# Questions on an antibody against a PadR-family protein

The target is transcription regulator PadR N-terminal domain-containing protein.

Target sequence: MTSRPSEATEWLDELVIGWVEVHKKSMTTVVLLRIVAEHGPVPAATIGTHYTRRTGWTLNERGLYRTLKRLTGSGLLHLEQVRVARTGLPRHDYRLTDLGERYLERLEGVLDSVG

Starting antibody Fv, each chain numbered sequentially: VH: EVQLVESGGGLVQPGGSLRLSCAASGFTFSDYDMNWVRQAPGKGLEWVGEIDNLPPLYTTHYAESVKGRFTISRDDSKNSLYLQMNSLKTEDTAVYYCARDGGDYFDPKSSDGGFDPWGQGTTVTVSS VL: DIVMTQTPLSLSVTPGQPASISCKSSQSLDYDNVSLFVNWVLQKPGQSPQRLIYEASNRASGVPDRFSGSGSGTDFTLKISRVEAEDVGVYYCMQDFLLTTFGQGTKLEIK

Structure prediction before any mutation:
């Protein structure tokens, strides 16, 4: 015999879901910067794979590229065009800038202090 | 129905200031990035700038032609997007559109690209 | 900035005939052959722009299947298999990978 969730349990689930959505949004920048710090220069598709592996969350393709665009536009990432050796087609790789490294370091400090 | 409505356009002298508003309805405004696009009389579309939906910064980016003079902001509690235009020039004369961009990055249902919908536009005329 | 160059800038087409519009970007918009950030927008006379195609080849909701997009790298194409009177307007390609930029527009008219 299965028990039905109470109204309190359903409300709690809604509160938790709301908090998780905020947490995902706030942590995405940190996780993407960590990935680029460890694996850069690195293309967006590879960043996306690492993101899912580390967090269990999946950014949709547009969300991943738009976030990388913002980080690049803010001076935290550098985007460079390279040629794929097998096909000769251009590919864009991301690496941290000096500002990006410093920003990540500051964010890690904040995260450690919250505890 | 998903809808965007611009307002605040008008006639202003060069060097003046004007603030445009874009009121959103029919969707969760705080989940979406937003853009301003303009169209000078008889000309094509020109992107003005964007603002993301990600606290705490709500990062903005601007076309070079408006950088330093225009500021995009949003108030998610009012479902509203704003464009503050300062130091206006005659070449800023245009119809100004707001357009919705990317949705919830974690929802595959909202992954179908951006610039949908567009508002109806508000006209800004900068002349002596 | 990535420059988007459309050709032709004007088309005059007999109803029922095909039309094709080319768009070329100053940088590749193709990442690992899976990421395309080219969109096509139509502005009908007296109206606001409306989205036609996103991610180079996907039709937006409500867009007839006579519209198709294709391309990769720097070369993208919008095709209309059979032009109808309601298709009149200005067609813009655009990219939103980096700071958004629009092509110059292609005005489509009926002969």
């Amino acid at each position: 015999m299965t028990s039905r969730p109470s109204e309190a349990t359903e409300w709690l689930d809604e509160l938790v879901i709301g908090w998780v959505e905020v947490h995902k949004k706030s942590m995405t920048t940190v996780v993407l910067l960590r990935i680029v710090a460890e694996h850069g220069p690195v293309p967006a598709a590879t960043i996306g794979t690492h993101y899912t592996r580390r967090t269990g969350w999946t950014l949709n393709e547009r969300g991943l590229y738009r976030t990388l665009k913002r980080l690049t536009g803010s001076g935290l990432l550098h985007l460079e065009q390279v040629r794929v050796a097998r096909t000769g087609l251009p590919r864009h790789d991301y690496r941290l800038t000096d500002l990006g490294e410093r920003y990540l370091e500051r964010l890690e400090g904040v995260l450690d202090s919250v505890g | 129905e998903v809808q965007l409505v611009e307002s605040g356009g008008g006639l202003v002298q060069p060097g003046g200031s004007l603030r445009l508003s874009c009121a959103a309805s029919g969707f969760t405004f705080s989940d979406y990035d937003m853009n301003w696009v303009r169209q000078a009389p008889g000309k094509g579309l020109e992107w003005v700038g964007e603002i993301d939906n990600l606290p705490p910064l709500y990062t903005t980016h601007y076309a070079e032609s408006v950088k330093g003079r225009f500021t995009i902001s949003r108030d998610d509690s009012k479902n509203s997007l704003y464009l503050q235009m300062n130091s206006l020039k005659t070449e800023d004369t245009a119809v100004y559109y707001c357009a919705r961009d990317g949705g919830d990055y974690f929802d595959p249902k909202s992954s179908d690209g951006g610039f949908d919908p567009w508002g109806q536009g508000t006209t800004v005329t900068v002349s002596s | 900035d990535i420059v988007m160059t459309q050709t032709p800038l004007s088309l005059s087409v007999t109803p029922g005939q095909p039309a094709s519009i080319s768009c070329k970007s100053s940088q590749s918009l193709d990442y690992d052959n899976v990421s395309l950030f080219v969109n096509w927008v139509l502005q009908k006379p007296g109206q606001s722009p409306q989205r036609l195609i996103y991610e180079a080849s996907n039709r937006a909701s409500g867009v007839p299947d006579r519209f198709s997009g294709s391309g990769s790298g720097t070369d993208f194409t919008l095709k209309i298999s059979r032009v109808e009177a309601e298709d009149v307007g200005v067609y813009y390609c655009m990219q939103d990978f980096l700071l958004t930029t629009f092509g110059q527009g292609t005005k489509l008219e009926i002969k």

All structures here are model-generated, and their binding effects are predicted rather than measured.

## Heavy serine 30 to glycine and glycine 114 to glutamine; light aspartate 96 to glutamate

True or false: these replacements strengthen binding.

Prediction: False; binding is essentially unchanged.

Light Glu96 keeps the salt bridge to target Arg62 and adds one to Arg66. Heavy Gly30 gains a backbone hydrogen bond to target Lys25, and heavy Gln114 rests against target Arg62. Despite these additions, the starting design remains the current lead.

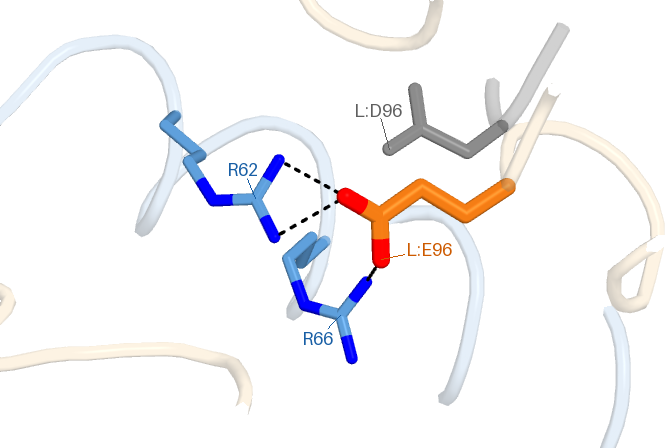
Light aspartate 96 (gray) to glutamate (orange), with target Arg62 and Arg66 (blue). Here and below, any dashes link polar atoms that lie close in one sampled model; only those that persist from model to model count as bonds in the text.

## Heavy aspartate 33 to tyrosine, aspartate 52 to serine and phenylalanine 106 to leucine

Would these replacements hurt the antibody's grip?

Prediction: No, likely no real effect.

Both aspartates' salt bridges to target arginines disappear, and the antibody shifts. Heavy Leu106 keeps target Leu59 but loses Lys24, Tyr51 and Trp57. New light-chain packing on target Arg62, Tyr65 and Arg66 may compensate. The current lead stays.

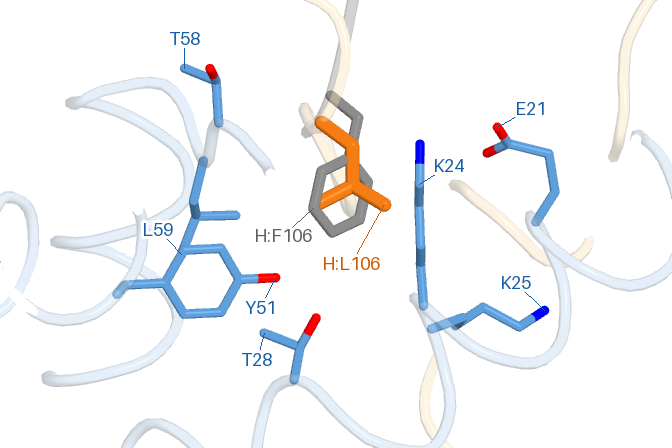
Heavy phenylalanine 106 to leucine, with target Lys24, Tyr51 and Leu59.

## Heavy tyrosine 105 to alanine; light aspartate 30 to lysine and valine 34 to tyrosine

Are these replacements tolerated without loss of affinity?

Prediction: Yes, with affinity about unchanged.

Heavy Ala105 loses tyrosine's hydrogen bonds to target Arg66 and Arg70 but keeps its backbone bonds to Asn60. Light Lys30 settles against target Leu89 and Pro90, perhaps offsetting the loss. Nothing carries forward.

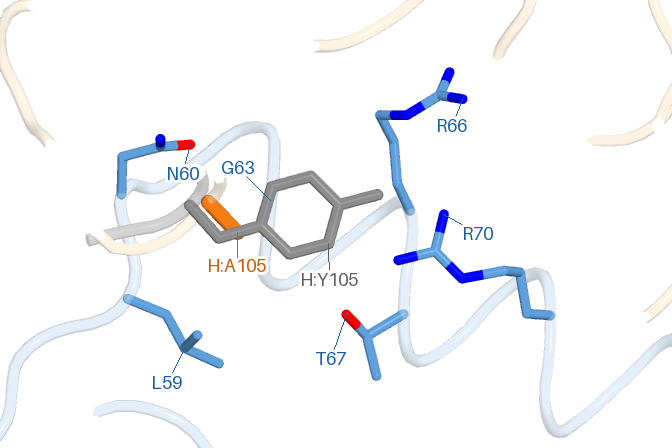
Heavy tyrosine 105 to alanine, with target Asn60, Arg66 and Arg70.

## Heavy aspartate 101 to glutamate and glycine 113 to serine; light aspartate 96 to glycine

Do these replacements make the association less stable?

Prediction: No, stability is about the same.

Both aspartate positions lose their salt bridges, but light Glu55 now pairs with target Arg62, which heavy Ser113 also contacts. One acid may be standing in for others. The current lead stays.

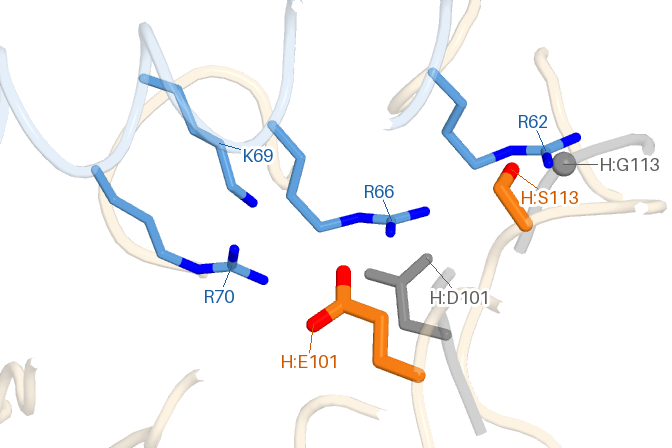
Heavy aspartate 101 to glutamate and glycine 113 to serine, with target Arg62 and Arg66.

## Heavy proline 55 to isoleucine, proline 108 to serine and glycine 113 to serine; light leucine 98 to tyrosine

Consider this combination. Does it raise, lower or preserve binding?

Prediction: It raises it.

Largely idle positions engage as the antibody shifts. Heavy Ile55 meets target Thr67, heavy Ser108 hydrogen-bonds to target Asn60, heavy Ser113 contacts target Arg62, and light Tyr98 lies against target Lys69. No single replacement can be credited. This mutant becomes the current lead.

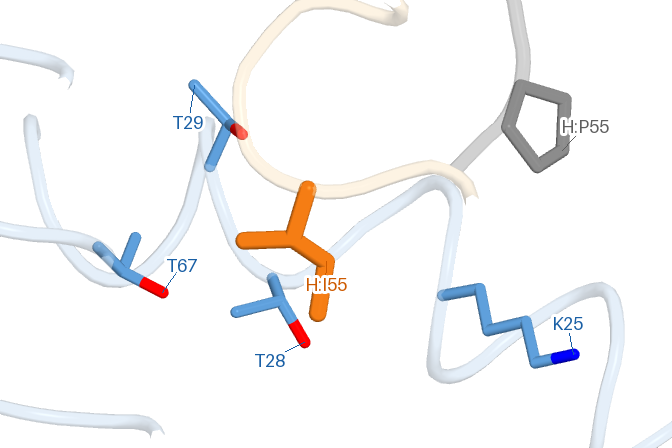
Heavy proline 55 to isoleucine, old binder overlaid on the new pose, with target Thr28 and Thr67.

## Heavy glycine 102 to threonine; light aspartate 32 to valine and leucine 36 to proline

Would ordering this mutant give us a better binder?

Prediction: No, a far worse one.

Heavy Thr102 and light Pro36 both lose backbone hydrogen bonds to target Arg62, while light Val32 meets target Val84 in a shifted pose. Threonine and proline restrict the backbone and may distort these loops. We keep the current lead.

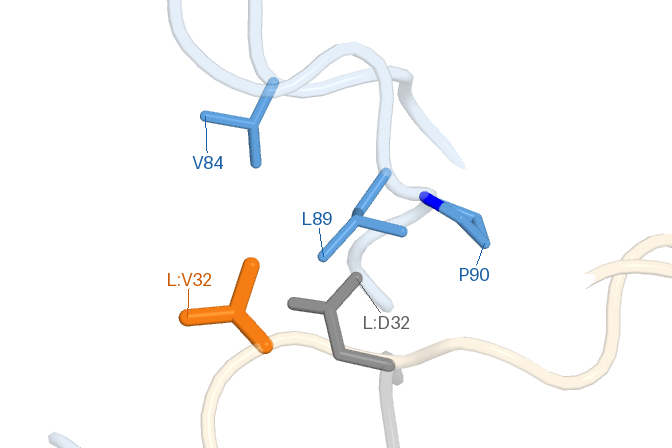
Light aspartate 32 to valine, old binder overlaid on the new pose, with target Val84, Leu89 and Pro90.

## Heavy aspartate 104 to glycine; light tyrosine 31 to aspartate, aspartate 32 to valine and leucine 36 to proline

True or false: this mutant binds more strongly.

Prediction: False; binding gets much weaker.

Heavy Gly104 cannot keep the salt bridges to target Arg62 and Arg66. Light Asp31 trades target Tyr65, Lys69 and Leu79 for His92. Light Pro36 again loses leucine's hold on target Glu61 and Arg62, making it a suspect. Nothing carries forward.

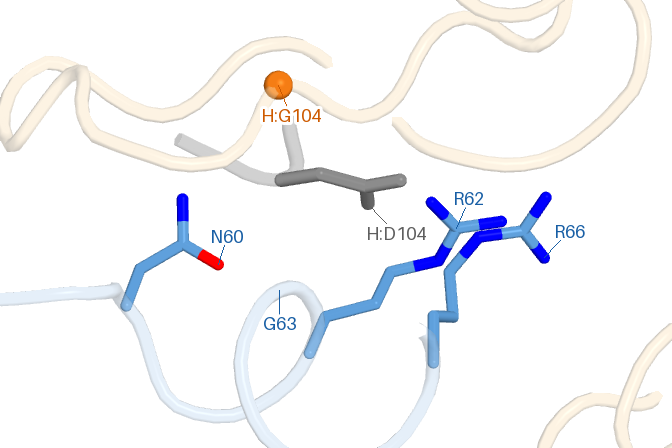
Heavy aspartate 104 to glycine, with target Asn60, Arg62 and Arg66.

## Heavy leucine 57 to isoleucine, glycine 102 to arginine and glycine 114 to phenylalanine

Would these replacements hurt binding?

Prediction: Yes, badly.

Heavy Arg102 puts a positive charge beside target Arg62, where glycine makes a backbone hydrogen bond, so repulsion plausibly contributes. Heavy Phe114 also presses against that target arginine, heavy Ile57 loses target Tyr103, and the antibody shifts. The current lead stays.

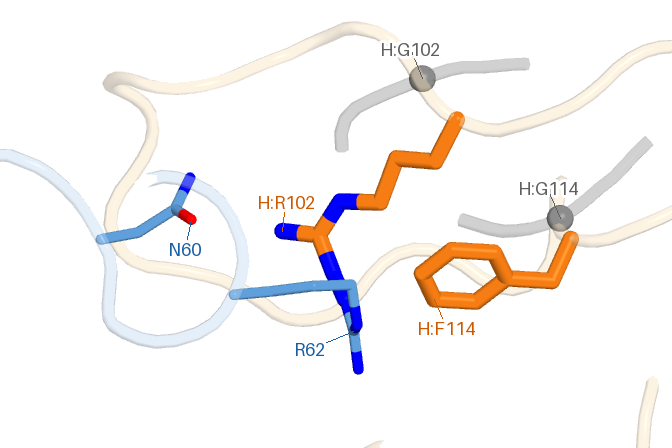
Heavy glycine 102 to arginine and glycine 114 to phenylalanine, with target Asn60 and Arg62.

## Heavy leucine 54 to phenylalanine; light tyrosine 31 to asparagine and leucine 36 to tyrosine

Is this combination tolerated without loss of affinity?

Prediction: No, much affinity is lost.

Heavy position 54 moves from target Lys25 to Arg70, and light Asn31 keeps only target Tyr65. Light Tyr36, like proline, loses target Glu61 and Arg62, suggesting that leucine's shape matters. We discard this mutant.

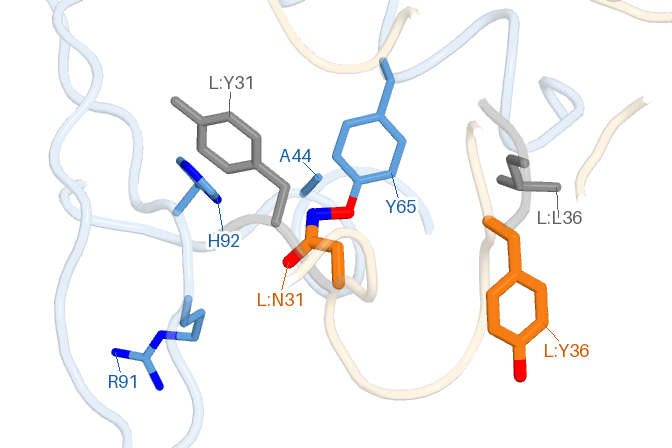
Light tyrosine 31 to asparagine and leucine 36 to tyrosine, old binder overlaid on the new pose, with target Tyr65 and His92.

## Light aspartate 32 to valine, valine 34 to phenylalanine and phenylalanine 97 to leucine

Do these replacements destabilize the association?

Prediction: No, it becomes more stable.

Light Val32 offers target Tyr65 a nonpolar partner, whereas aspartate only grazes target His92. Light Leu97 keeps target Tyr65 and Lys69 and adds Arg66. Light Phe34 makes no lasting contact. Better packing around target Tyr65 may explain the gain, and this mutant becomes the current lead.

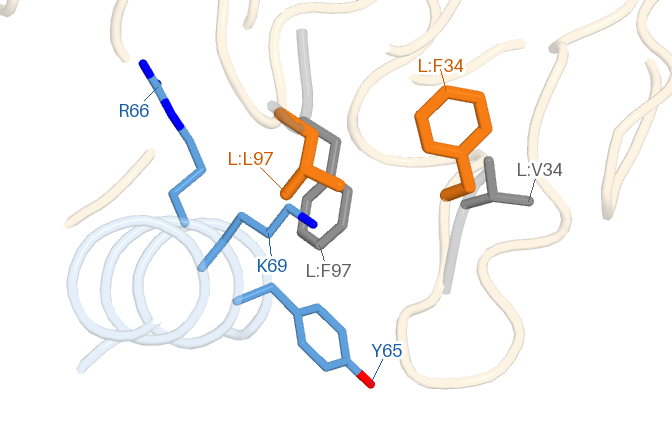
Light phenylalanine 97 to leucine and valine 34 to phenylalanine, with target Tyr65, Arg66 and Lys69.

## Heavy aspartate 101 to serine and glycine 103 to phenylalanine; light aspartate 96 to leucine and leucine 97 to valine

Consider these replacements. Do they raise, lower or preserve binding?

Prediction: They lower it sharply.

The mutant cannot be placed reliably, so its contacts are unknown. Both aspartates pair with target Arg62 in the current lead, but an earlier mutant tolerates losing those bridges, so the cause is uncertain. Nothing carries forward.

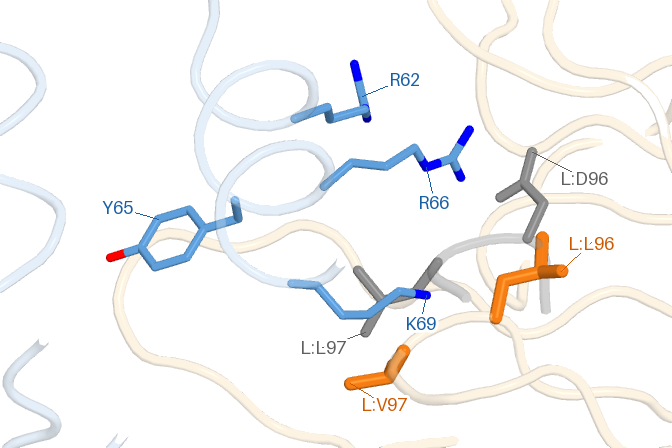
Light leucine 97 to valine and aspartate 96 to leucine, with target Arg62, Tyr65 and Arg66.

## Heavy aspartate 101 to glutamate and tyrosine 105 to aspartate; light valine 32 to aspartate and asparagine 33 to aspartate

Would ordering this mutant improve on our binder?

Prediction: No, it is far worse.

Heavy Asp105 loses target Leu59 and Thr67, light Asp32 loses target Tyr65, and light Asp33 finds no partner. Heavy Glu101 bridges only target Arg66. Extra negative charge apparently cannot replace packing, even on this basic surface. The current lead stays.

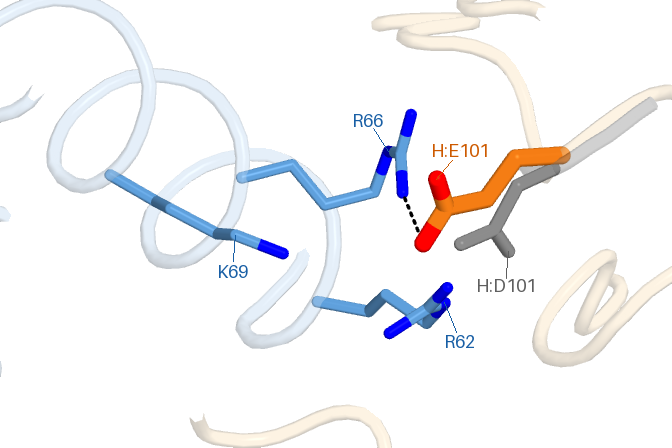
Heavy aspartate 101 to glutamate, old binder overlaid on the new pose, with target Arg62 and Arg66.

## Heavy aspartate 31 to glycine, aspartate 33 to glycine and isoleucine 55 to leucine

True or false: these replacements tighten binding.

Prediction: False; binding is essentially unchanged.

Salt bridges to target Lys25, Arg66 and Arg70 vanish, while heavy Leu55, like isoleucine here, only brushes target Lys25. New hydrogen bonds from heavy Tyr105 to target Asn60 and Arg66 may compensate. We keep the current lead.

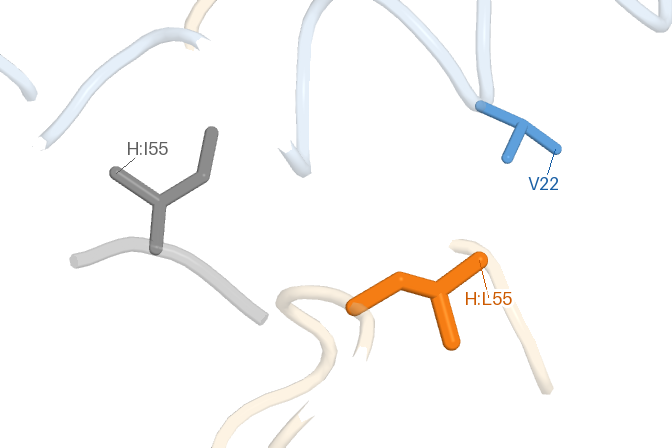
Heavy isoleucine 55 to leucine, old binder overlaid on the new pose, with target Val22.

## Heavy asparagine 53 to valine and aspartate 101 to glutamate; light tyrosine 31 to aspartate

Would these replacements hurt how the antibody sticks?

Prediction: No, they should help.

Light Asp31 turns a hydrogen bond with target Lys69 into a salt bridge. Heavy Glu101 retains bridges to target Arg62 and Arg66 and adds packing against the latter, while heavy Val53 just grazes target Lys25. Both acidic replacements also appear in much poorer mutants, so context probably matters. This mutant becomes the current lead.

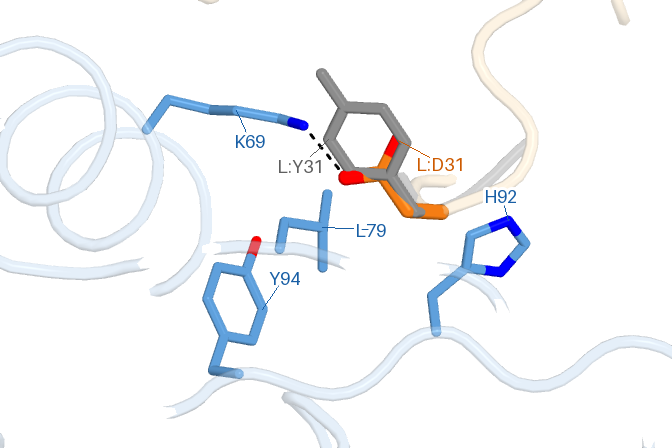
Light tyrosine 31 to aspartate, with target Lys69, Leu79 and His92.

## What does this target want?

That last mutant is the best overall, predicted to bind far better than the start: VH: EVQLVESGGGLVQPGGSLRLSCAASGFTFSDYDMNWVRQAPGKGLEWVGEIDVLIPLYTTHYAESVKGRFTISRDDSKNSLYLQMNSLKTEDTAVYYCAREGGDYFDSKSSDSGFDPWGQGTTVTVSS VL: DIVMTQTPLSLSVTPGQPASISCKSSQSLDDVNFSLFVNWVLQKPGQSPQRLIYEASNRASGVPDRFSGSGSGTDFTLKISRVEAEDVGVYYCMQDLYLTTFGQGTKLEIK

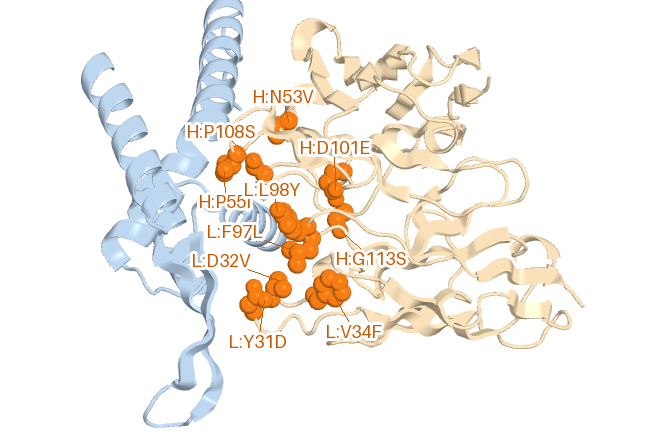
The final complex, target pale blue and antibody pale orange, with changed side chains as orange spheres.

The predictions favor acids facing the target helix that carries Arg62, Arg66, Lys69 and Arg70. Heavy Asp33, Glu50, Asp52 and Glu101 and light Asp31 and Asp96 supply them, although several appear dispensable.

They also favor nonpolar and aromatic packing: light Val32, Phe37 and Leu97 around target Tyr65, light Tyr98 along target Lys69, heavy Leu54 and Ile55 near target Thr28, and heavy Tyr105 and Phe106 on target Leu59. The last two tolerate smaller nonpolar replacements in early mutants.

Although every mutant combines replacements, the predictions suggest keeping light Leu36 and a flexible heavy Gly102, and avoiding positive charge beside target Arg62 or acids that sacrifice packing without gaining a partner.